# Shaping a nanobody against an archaeal DUF59 protein

The starting design is a nanobody whose three binding loops, CDR1 to CDR3, lie across helices and a strand of an archaeal DUF59 domain-containing protein.

Target sequence: MKPKKVLAVKRRLTRLIGTWKDPHTEQSLSETSQIQGLEVTETGKVNIAVVPERPHCPCCLFDLRDLRLKITQIKGVTSVEMIVTGVPAAERWTRVLNPQ

Starting nanobody: EVQLVESGGGVVQPGGSLRLSCAASGFFLDLNYNYWYRQAAGIERELIASIFLADNIRYVKSVKGRFTISRDNSENTMYLQMNSLRAEDTGLYYCATRLLFVIDNPNELHWGQGTLVTVSS

Numbering runs sequentially along each chain, without an antibody scheme. Target residues are labelled as such, and all others belong to the binder.

In CDR1, Phe28 and Leu31 lean on a helix, and Asp30 forms a salt bridge with target Arg11. CDR2 sets Phe52 and Leu53 against target Thr14 and Gly18, while Arg58 pairs with target Glu31. In CDR3, Leu100 and Phe101 cover a largely hydrophobic patch between helix and strand, and Val102 makes a backbone hydrogen bond with target Leu38.

Every complex here is a model, and every outcome is predicted rather than measured. Each step is compared with the baseline, the best design so far.

## The helical face and the hydrophobic patch

Step 1 is p.Leu53Val/p.Asn56Ile/p.Asn107Arg. Leu53 touches target Thr14, Arg15 and Gly18, Asn56 hydrogen-bonds to target Gly18 and Ser30, and Asn107 to target Gln36. The variant ranks lower. Val53 no longer reaches target Gly18, Ile56 meets target Thr19, and Arg107 meets target Ser33. The new contacts may not repay the lost hydrogen bonds, but no single swap can be blamed.

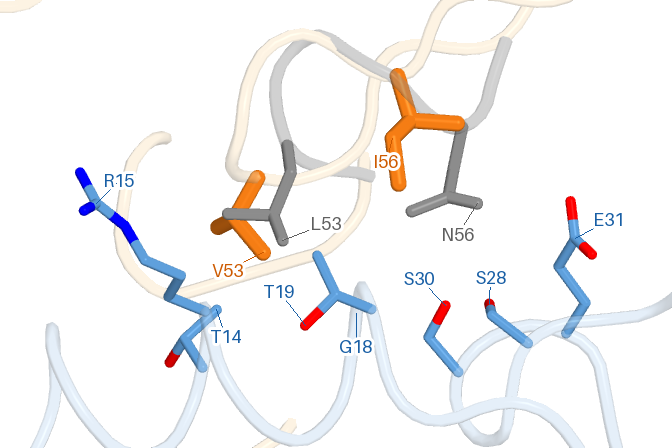
The p.Leu53Val/p.Asn56Ile swaps near target Thr14, Gly18 and Ser30, with old side chains gray, new ones orange and target residues blue. Dashes in these pictures mark polar contacts in a single prediction; the description keeps to bonds found in a majority of the models.

Step 2, p.Asp30Met/p.Leu100Asp, changes the partner of target Arg11 and a leucine lying against target Thr14, Ile17, Ile35 and Leu38. It is predicted to weaken binding greatly, and the binder cannot be placed reliably. Burying a carboxylate among hydrocarbon groups is probably costly, and methionine cannot keep the salt bridge.

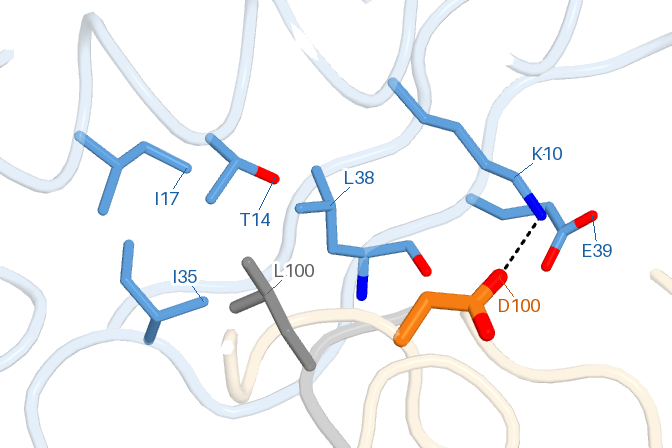
The p.Leu100Asp swap with target Thr14, Ile17, Ile35 and Leu38.

Step 3 makes p.Leu31Thr/p.Asn56His/p.Phe101Asp. Leu31 rests on target Lys10 and Arg11, Asn56 bonds to target Gly18 and Ser30, and Phe101 covers target Lys10, Leu13, Leu38 and Val40. This design comes out far behind in the prediction. Thr31 retains its neighbours and His56 keeps the bond to target Gly18, but Asp101 hardly engages the patch. Losing the ring is the likeliest cause.

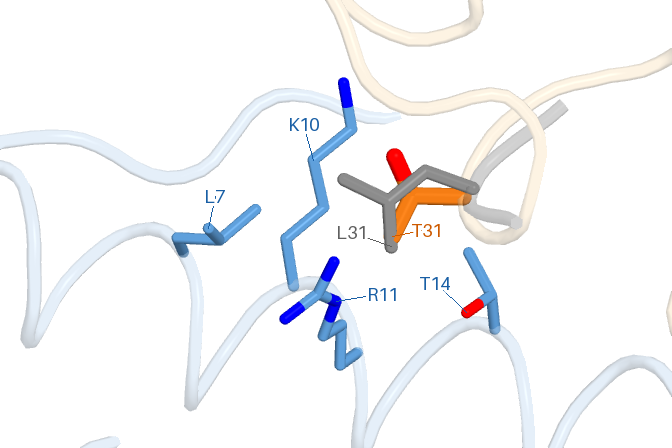
The p.Leu31Thr swap beside target Lys10 and Arg11.

## Around target Ser30 and Glu31

Step 4 introduces p.Tyr33His/p.Ala54Gly/p.Ile103Leu. Tyr33 touches target Ser30, Ile103 touches target Glu39, and Ala54 has no consistent partner. The combination is predicted to strengthen binding and becomes the baseline. His33 and Leu103 keep those contacts, and Gly54 grazes the helix. Phe52 shifts toward target Glu31, while Leu53 reaches target Ile17 and gains a backbone hydrogen bond to target Ser30. Glycine may let CDR2 settle differently, though its effect is not isolated.

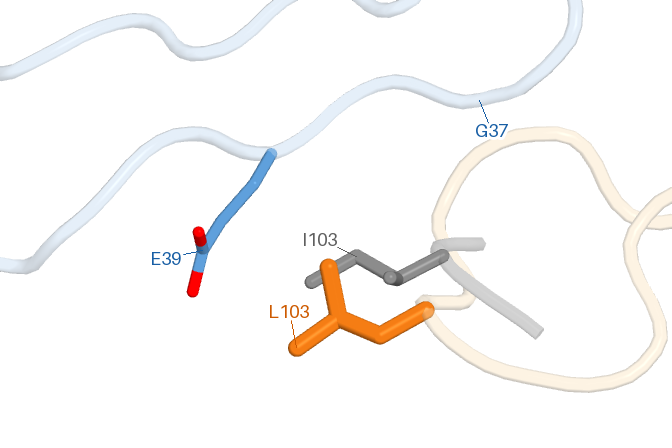
The p.Ile103Leu swap beside target Gly37 and Glu39.

In step 5, p.Phe28Met/p.Phe52Ser replaces two rings, the first on target Leu7 and the second on target Ser30 and Glu31. The result ranks far lower. Met28 only brushes target Arg11, and Ser52 target Glu31, while Leu53 and Leu103 also lose contacts. The rings probably supply surface that these replacements cannot match.

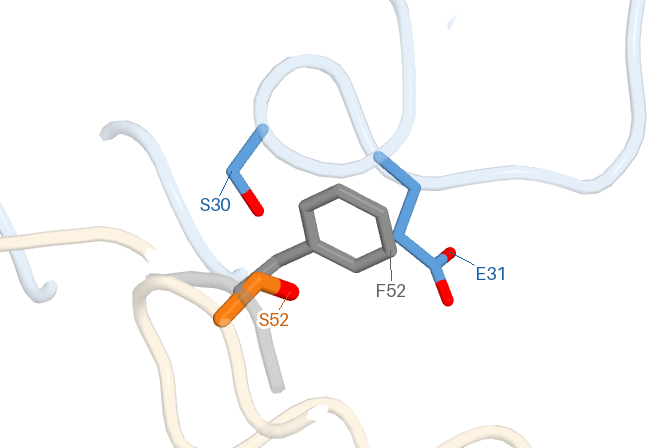
The p.Phe52Ser swap with target Ser30 and Glu31.

Step 6 is p.His33Lys/p.Leu53Ser/p.Asn56Ala/p.Arg98Tyr. His33, Leu53 and Asn56 converge on target Ser30, and Arg98 bonds to the backbone of target Ile35. These swaps are predicted to be damaging. Lys33 bonds to the backbone of target Ser30 and Thr32, and Tyr98 to that of target Gln36, but Ser53 and Ala56 make only faint contact. The new bonds apparently fail to offset thinner CDR2 packing.

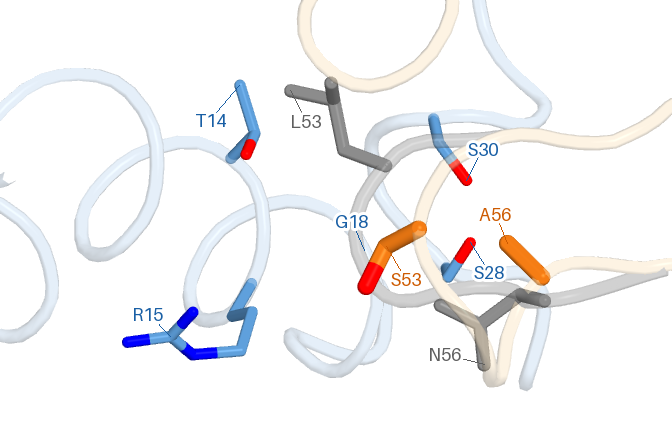
The p.Leu53Ser/p.Asn56Ala swaps near target Thr14, Gly18 and Ser30, with the old binder laid onto the new pose.

## Where CDR1 and CDR2 meet the helices

Step 7 applies p.Leu31Tyr/p.Gly54Tyr/p.Arg58Thr/p.Asn107Leu. Leu31 contacts target Lys10 and Arg11, Arg58 pairs with target Glu31, and Gly54 and Asn107 touch the target lightly. Predicted binding weakens sharply. The binder shifts, and although Tyr31 also reaches target Leu7 and Thr14, neither Tyr54 nor Thr58 holds a partner. Losing the salt bridge and the Leu53 backbone bond plausibly outweighs that gain.

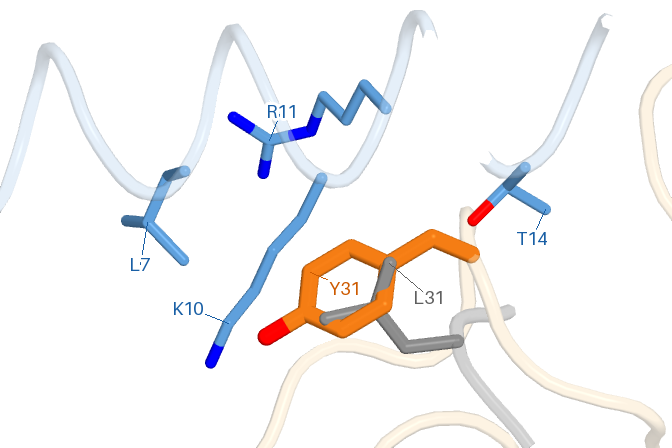
The p.Leu31Tyr swap among target Leu7, Lys10, Arg11 and Thr14.

Step 8 brings p.Phe28Glu/p.Leu53Gly/p.Asn56Gly/p.Val102Gln. Phe28 lies on target Leu7, Leu53 and Asn56 both bond to target Ser30, and Val102 now only skims target Gly37 and Leu38. The design falls far behind in the prediction. Gln102 makes a backbone bond with target Leu38, but Glu28 and the glycines offer little contact. Two more glycines may also make CDR2 too flexible.

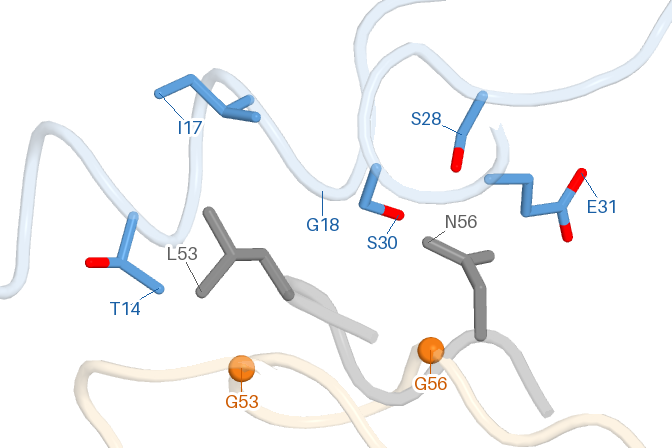
The p.Leu53Gly/p.Asn56Gly swaps with target Thr14, Gly18, Ser28 and Ser30.

Step 9 is p.Leu31Met/p.Phe52His/p.Pro106Leu/p.Asn107Leu. Leu31 meets target Lys10 and Arg11, Phe52 meets target Ser30 and Glu31, and the other two adjoin target Gln36. It ranks lower. Met31 adds target Leu7, Leu106 keeps its partner and Leu107 has none. His52 bonds to the backbone of target Ser30 but leaves target Glu31, suggesting that phenylalanine's broader packing may serve better.

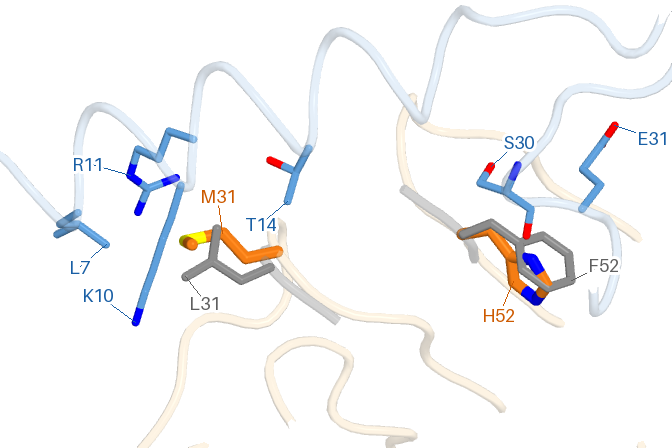
The p.Leu31Met/p.Phe52His swaps with target Leu7, Arg11, Ser30 and Glu31.

Step 10, p.Phe28Lys/p.Arg58Ala/p.Arg98His/p.Pro106His, alters residues that contact target Leu7, Glu31, Ile35 and Gln36, respectively. It is predicted to be severely damaging. No dependable arrangement emerges, so the cause is uncertain, but alanine cannot form the salt bridge and Lys28 may be repelled by target Arg11.

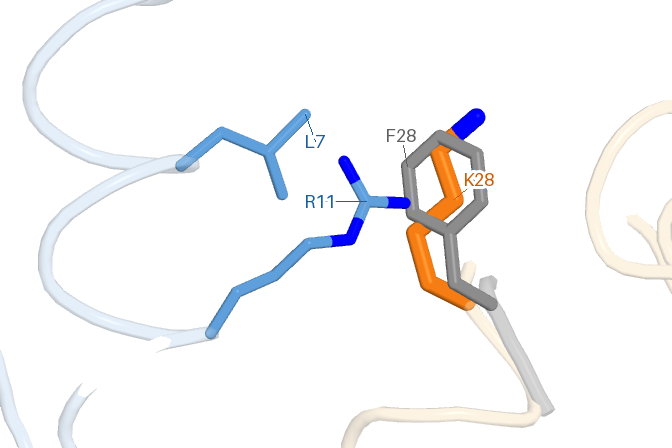
The p.Phe28Lys swap beside target Leu7 and Arg11.

## Between helix and strand

Step 11 makes p.Phe52Asn/p.Gly54Thr/p.Phe101Trp. Phe52 covers target Ser30 and Glu31, Gly54 skims the helix, and Phe101 sits among target Lys10, Leu13, Thr14 and Leu38. The variant ranks far lower. Trp101 packs extensively and bonds to target Thr14, and Thr54 meets target Gly18. However, Asn52 makes little contact, and Leu53 and Asn56 lose hydrogen bonds, which points to CDR2 as the probable source of the loss.

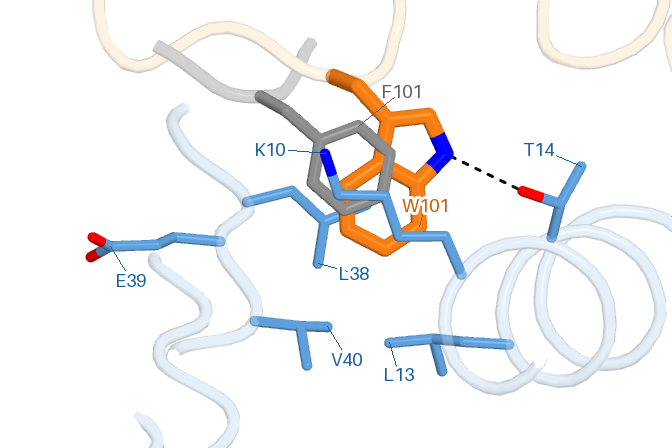
The p.Phe101Trp swap among target Lys10, Leu13, Thr14 and Leu38.

Step 12 pairs two earlier swaps, p.Leu53Val/p.Val102Gln. Leu53 contacts target Thr14, Ile17 and Ser30, while Val102 grazes target Gly37 and Leu38. The pair comes out ahead in the prediction and is carried forward. Val53 keeps target Thr14 and the backbone bond to target Ser30. Gln102 bonds backbone to backbone with target Leu38, which Leu100 now touches too. A closer fit along the strand may explain the gain. Both swaps previously appeared in losing combinations, so a group's result need not apply to each member.

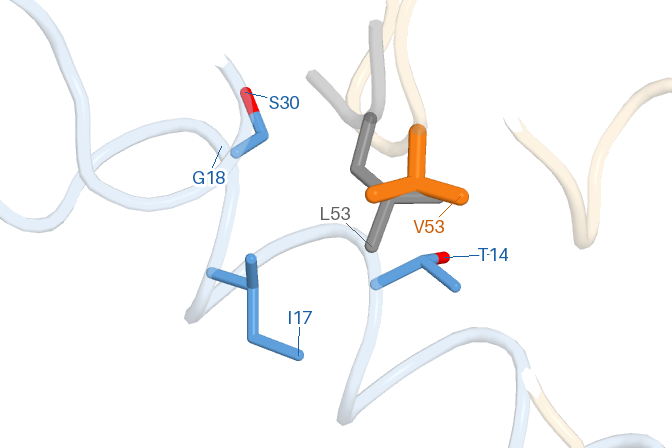
The p.Leu53Val swap with target Thr14, Ile17 and Ser30.

In step 13, p.Val53Thr/p.Arg98Phe changes the valine against target Thr14 and Ser30 and the arginine bonded to target Ile35. Binding is predicted to weaken. Thr53 keeps its backbone bond but loses packing against target Ser30, and Phe98 only brushes target Ile35 and Gln36. Either added polarity at position 53 or the missing arginine bond could be responsible.

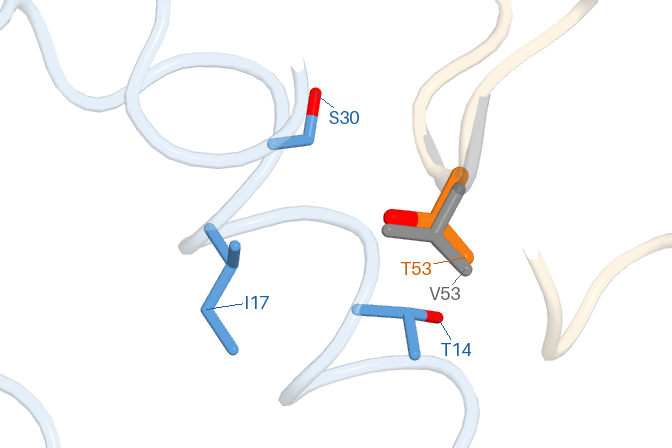
The p.Val53Thr swap with target Thr14, Ile17 and Ser30.

## The interface rim and the CDR3 patch

Step 14 is p.Asn32Ser/p.Asn56Ile/p.Asp104Pro/p.Asn107Gly. Asn56 bonds to target Gly18, Ser28 and Ser30, Asn107 grazes target Gln36, and the others lack lasting contacts. The set is predicted to be advantageous and becomes the baseline. Ile56 trades hydrogen bonds for packing against target Gly18, Ser28 and Glu31. Asn105 now bonds to the backbone of target Gln36, and Phe101 regains target Leu13. Ser32, Pro104 and Gly107 have no stable partners, but the proline and glycine may help by reshaping CDR3.

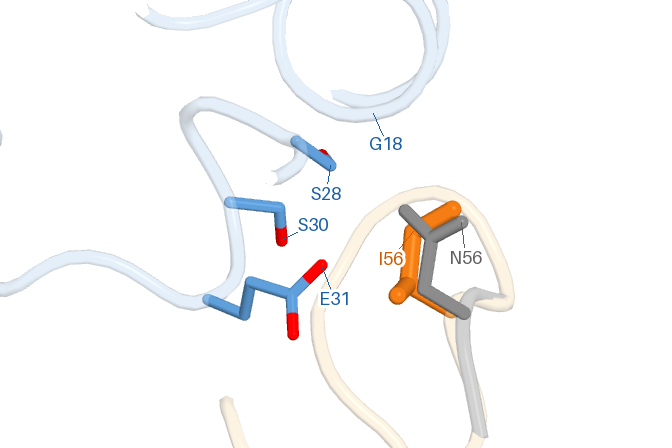
The p.Asn56Ile swap among target Gly18, Ser28, Ser30 and Glu31.

Step 15 introduces p.Phe28Asn/p.Arg58Ser/p.Phe101Tyr. Phe28 rests on target Leu7, Arg58 pairs with target Glu31, and Phe101 fills the hydrophobic patch. The design ranks lower. Tyr101 keeps much of that packing and adds hydrogen bonds to target Lys10 and Thr14. These probably cannot compensate for the vanished salt bridge and the faint contact of Asn28.

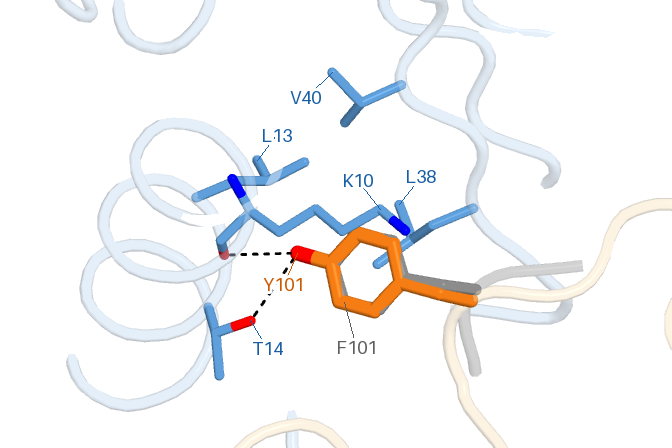
The p.Phe101Tyr swap among target Lys10, Leu13, Thr14 and Leu38.

Step 16 applies p.His33Tyr/p.Gly54Trp/p.Phe101Glu/p.Asn105Lys. His33 and Gly54 touch the target lightly, Phe101 occupies the patch, and Asn105 bonds to target Gln36. The prediction puts this variant far behind, with no trustworthy placement of the binder. Charge in the hydrophobic patch and bulk at position 54 are both plausible causes, echoing steps 3 and 7.

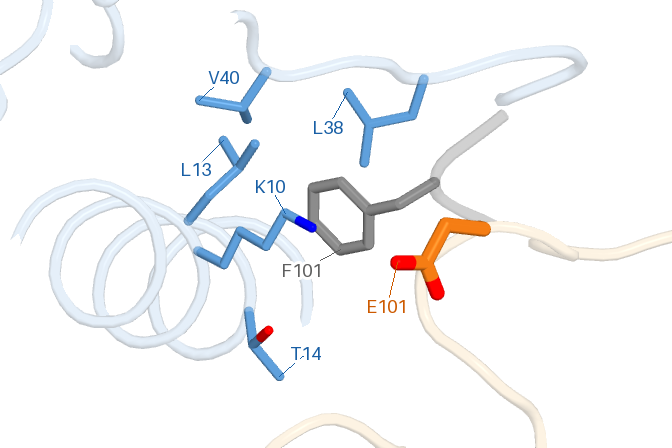
The p.Phe101Glu swap among target Leu13, Leu38 and Val40.

## The whole interface

The best design comes from step 14 and ranks far above the start. It accumulates the swaps of steps 4, 12 and 14: p.Asn32Ser/p.Tyr33His/p.Leu53Val/p.Ala54Gly/p.Asn56Ile/p.Val102Gln/p.Ile103Leu/p.Asp104Pro/p.Asn107Gly. Its interface is modelled with confidence.

Final nanobody: EVQLVESGGGVVQPGGSLRLSCAASGFFLDLSHNYWYRQAAGIERELIASIFVGDIIRYVKSVKGRFTISRDNSENTMYLQMNSLRAEDTGLYYCATRLLFQLPNPGELHWGQGTLVTVSS

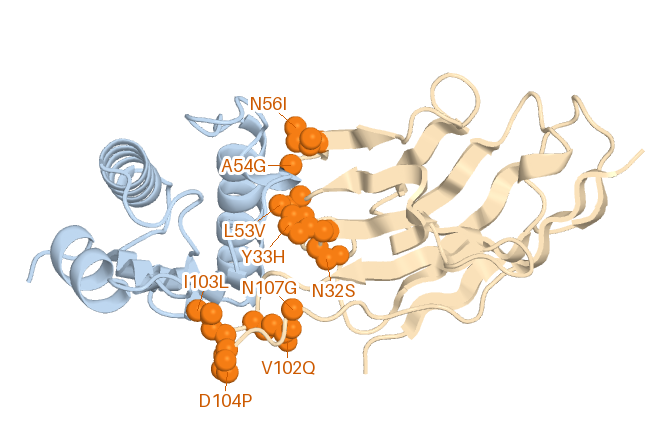
The final complex, with the target pale blue, the binder pale orange and side chains that differ from the start as orange spheres.

Against this target, the predictions favor a hydrophobic CDR3 centre, with Leu100 on target Leu38 and Phe101 spanning helix and strand. Backbone bonds from positions 100 and 102 to target Leu38 align the loop, while Leu103 and Asn105 extend contact along the strand.

In CDR2 they favor phenylalanine at 52, aliphatic side chains at 53 and 56, glycine at 54, and Arg58 opposite target Glu31. In CDR1 they favor keeping hydrophobic Phe28 and Leu31 on the helix and Asp30 paired with target Arg11.

The predictions disfavor acidic residues at 100 or 101, bulk at 54, small or polar replacements at 52 and 53, and loss of the Phe28 ring or either salt bridge. Because every step combines swaps, each of these preferences remains an inference from combinations.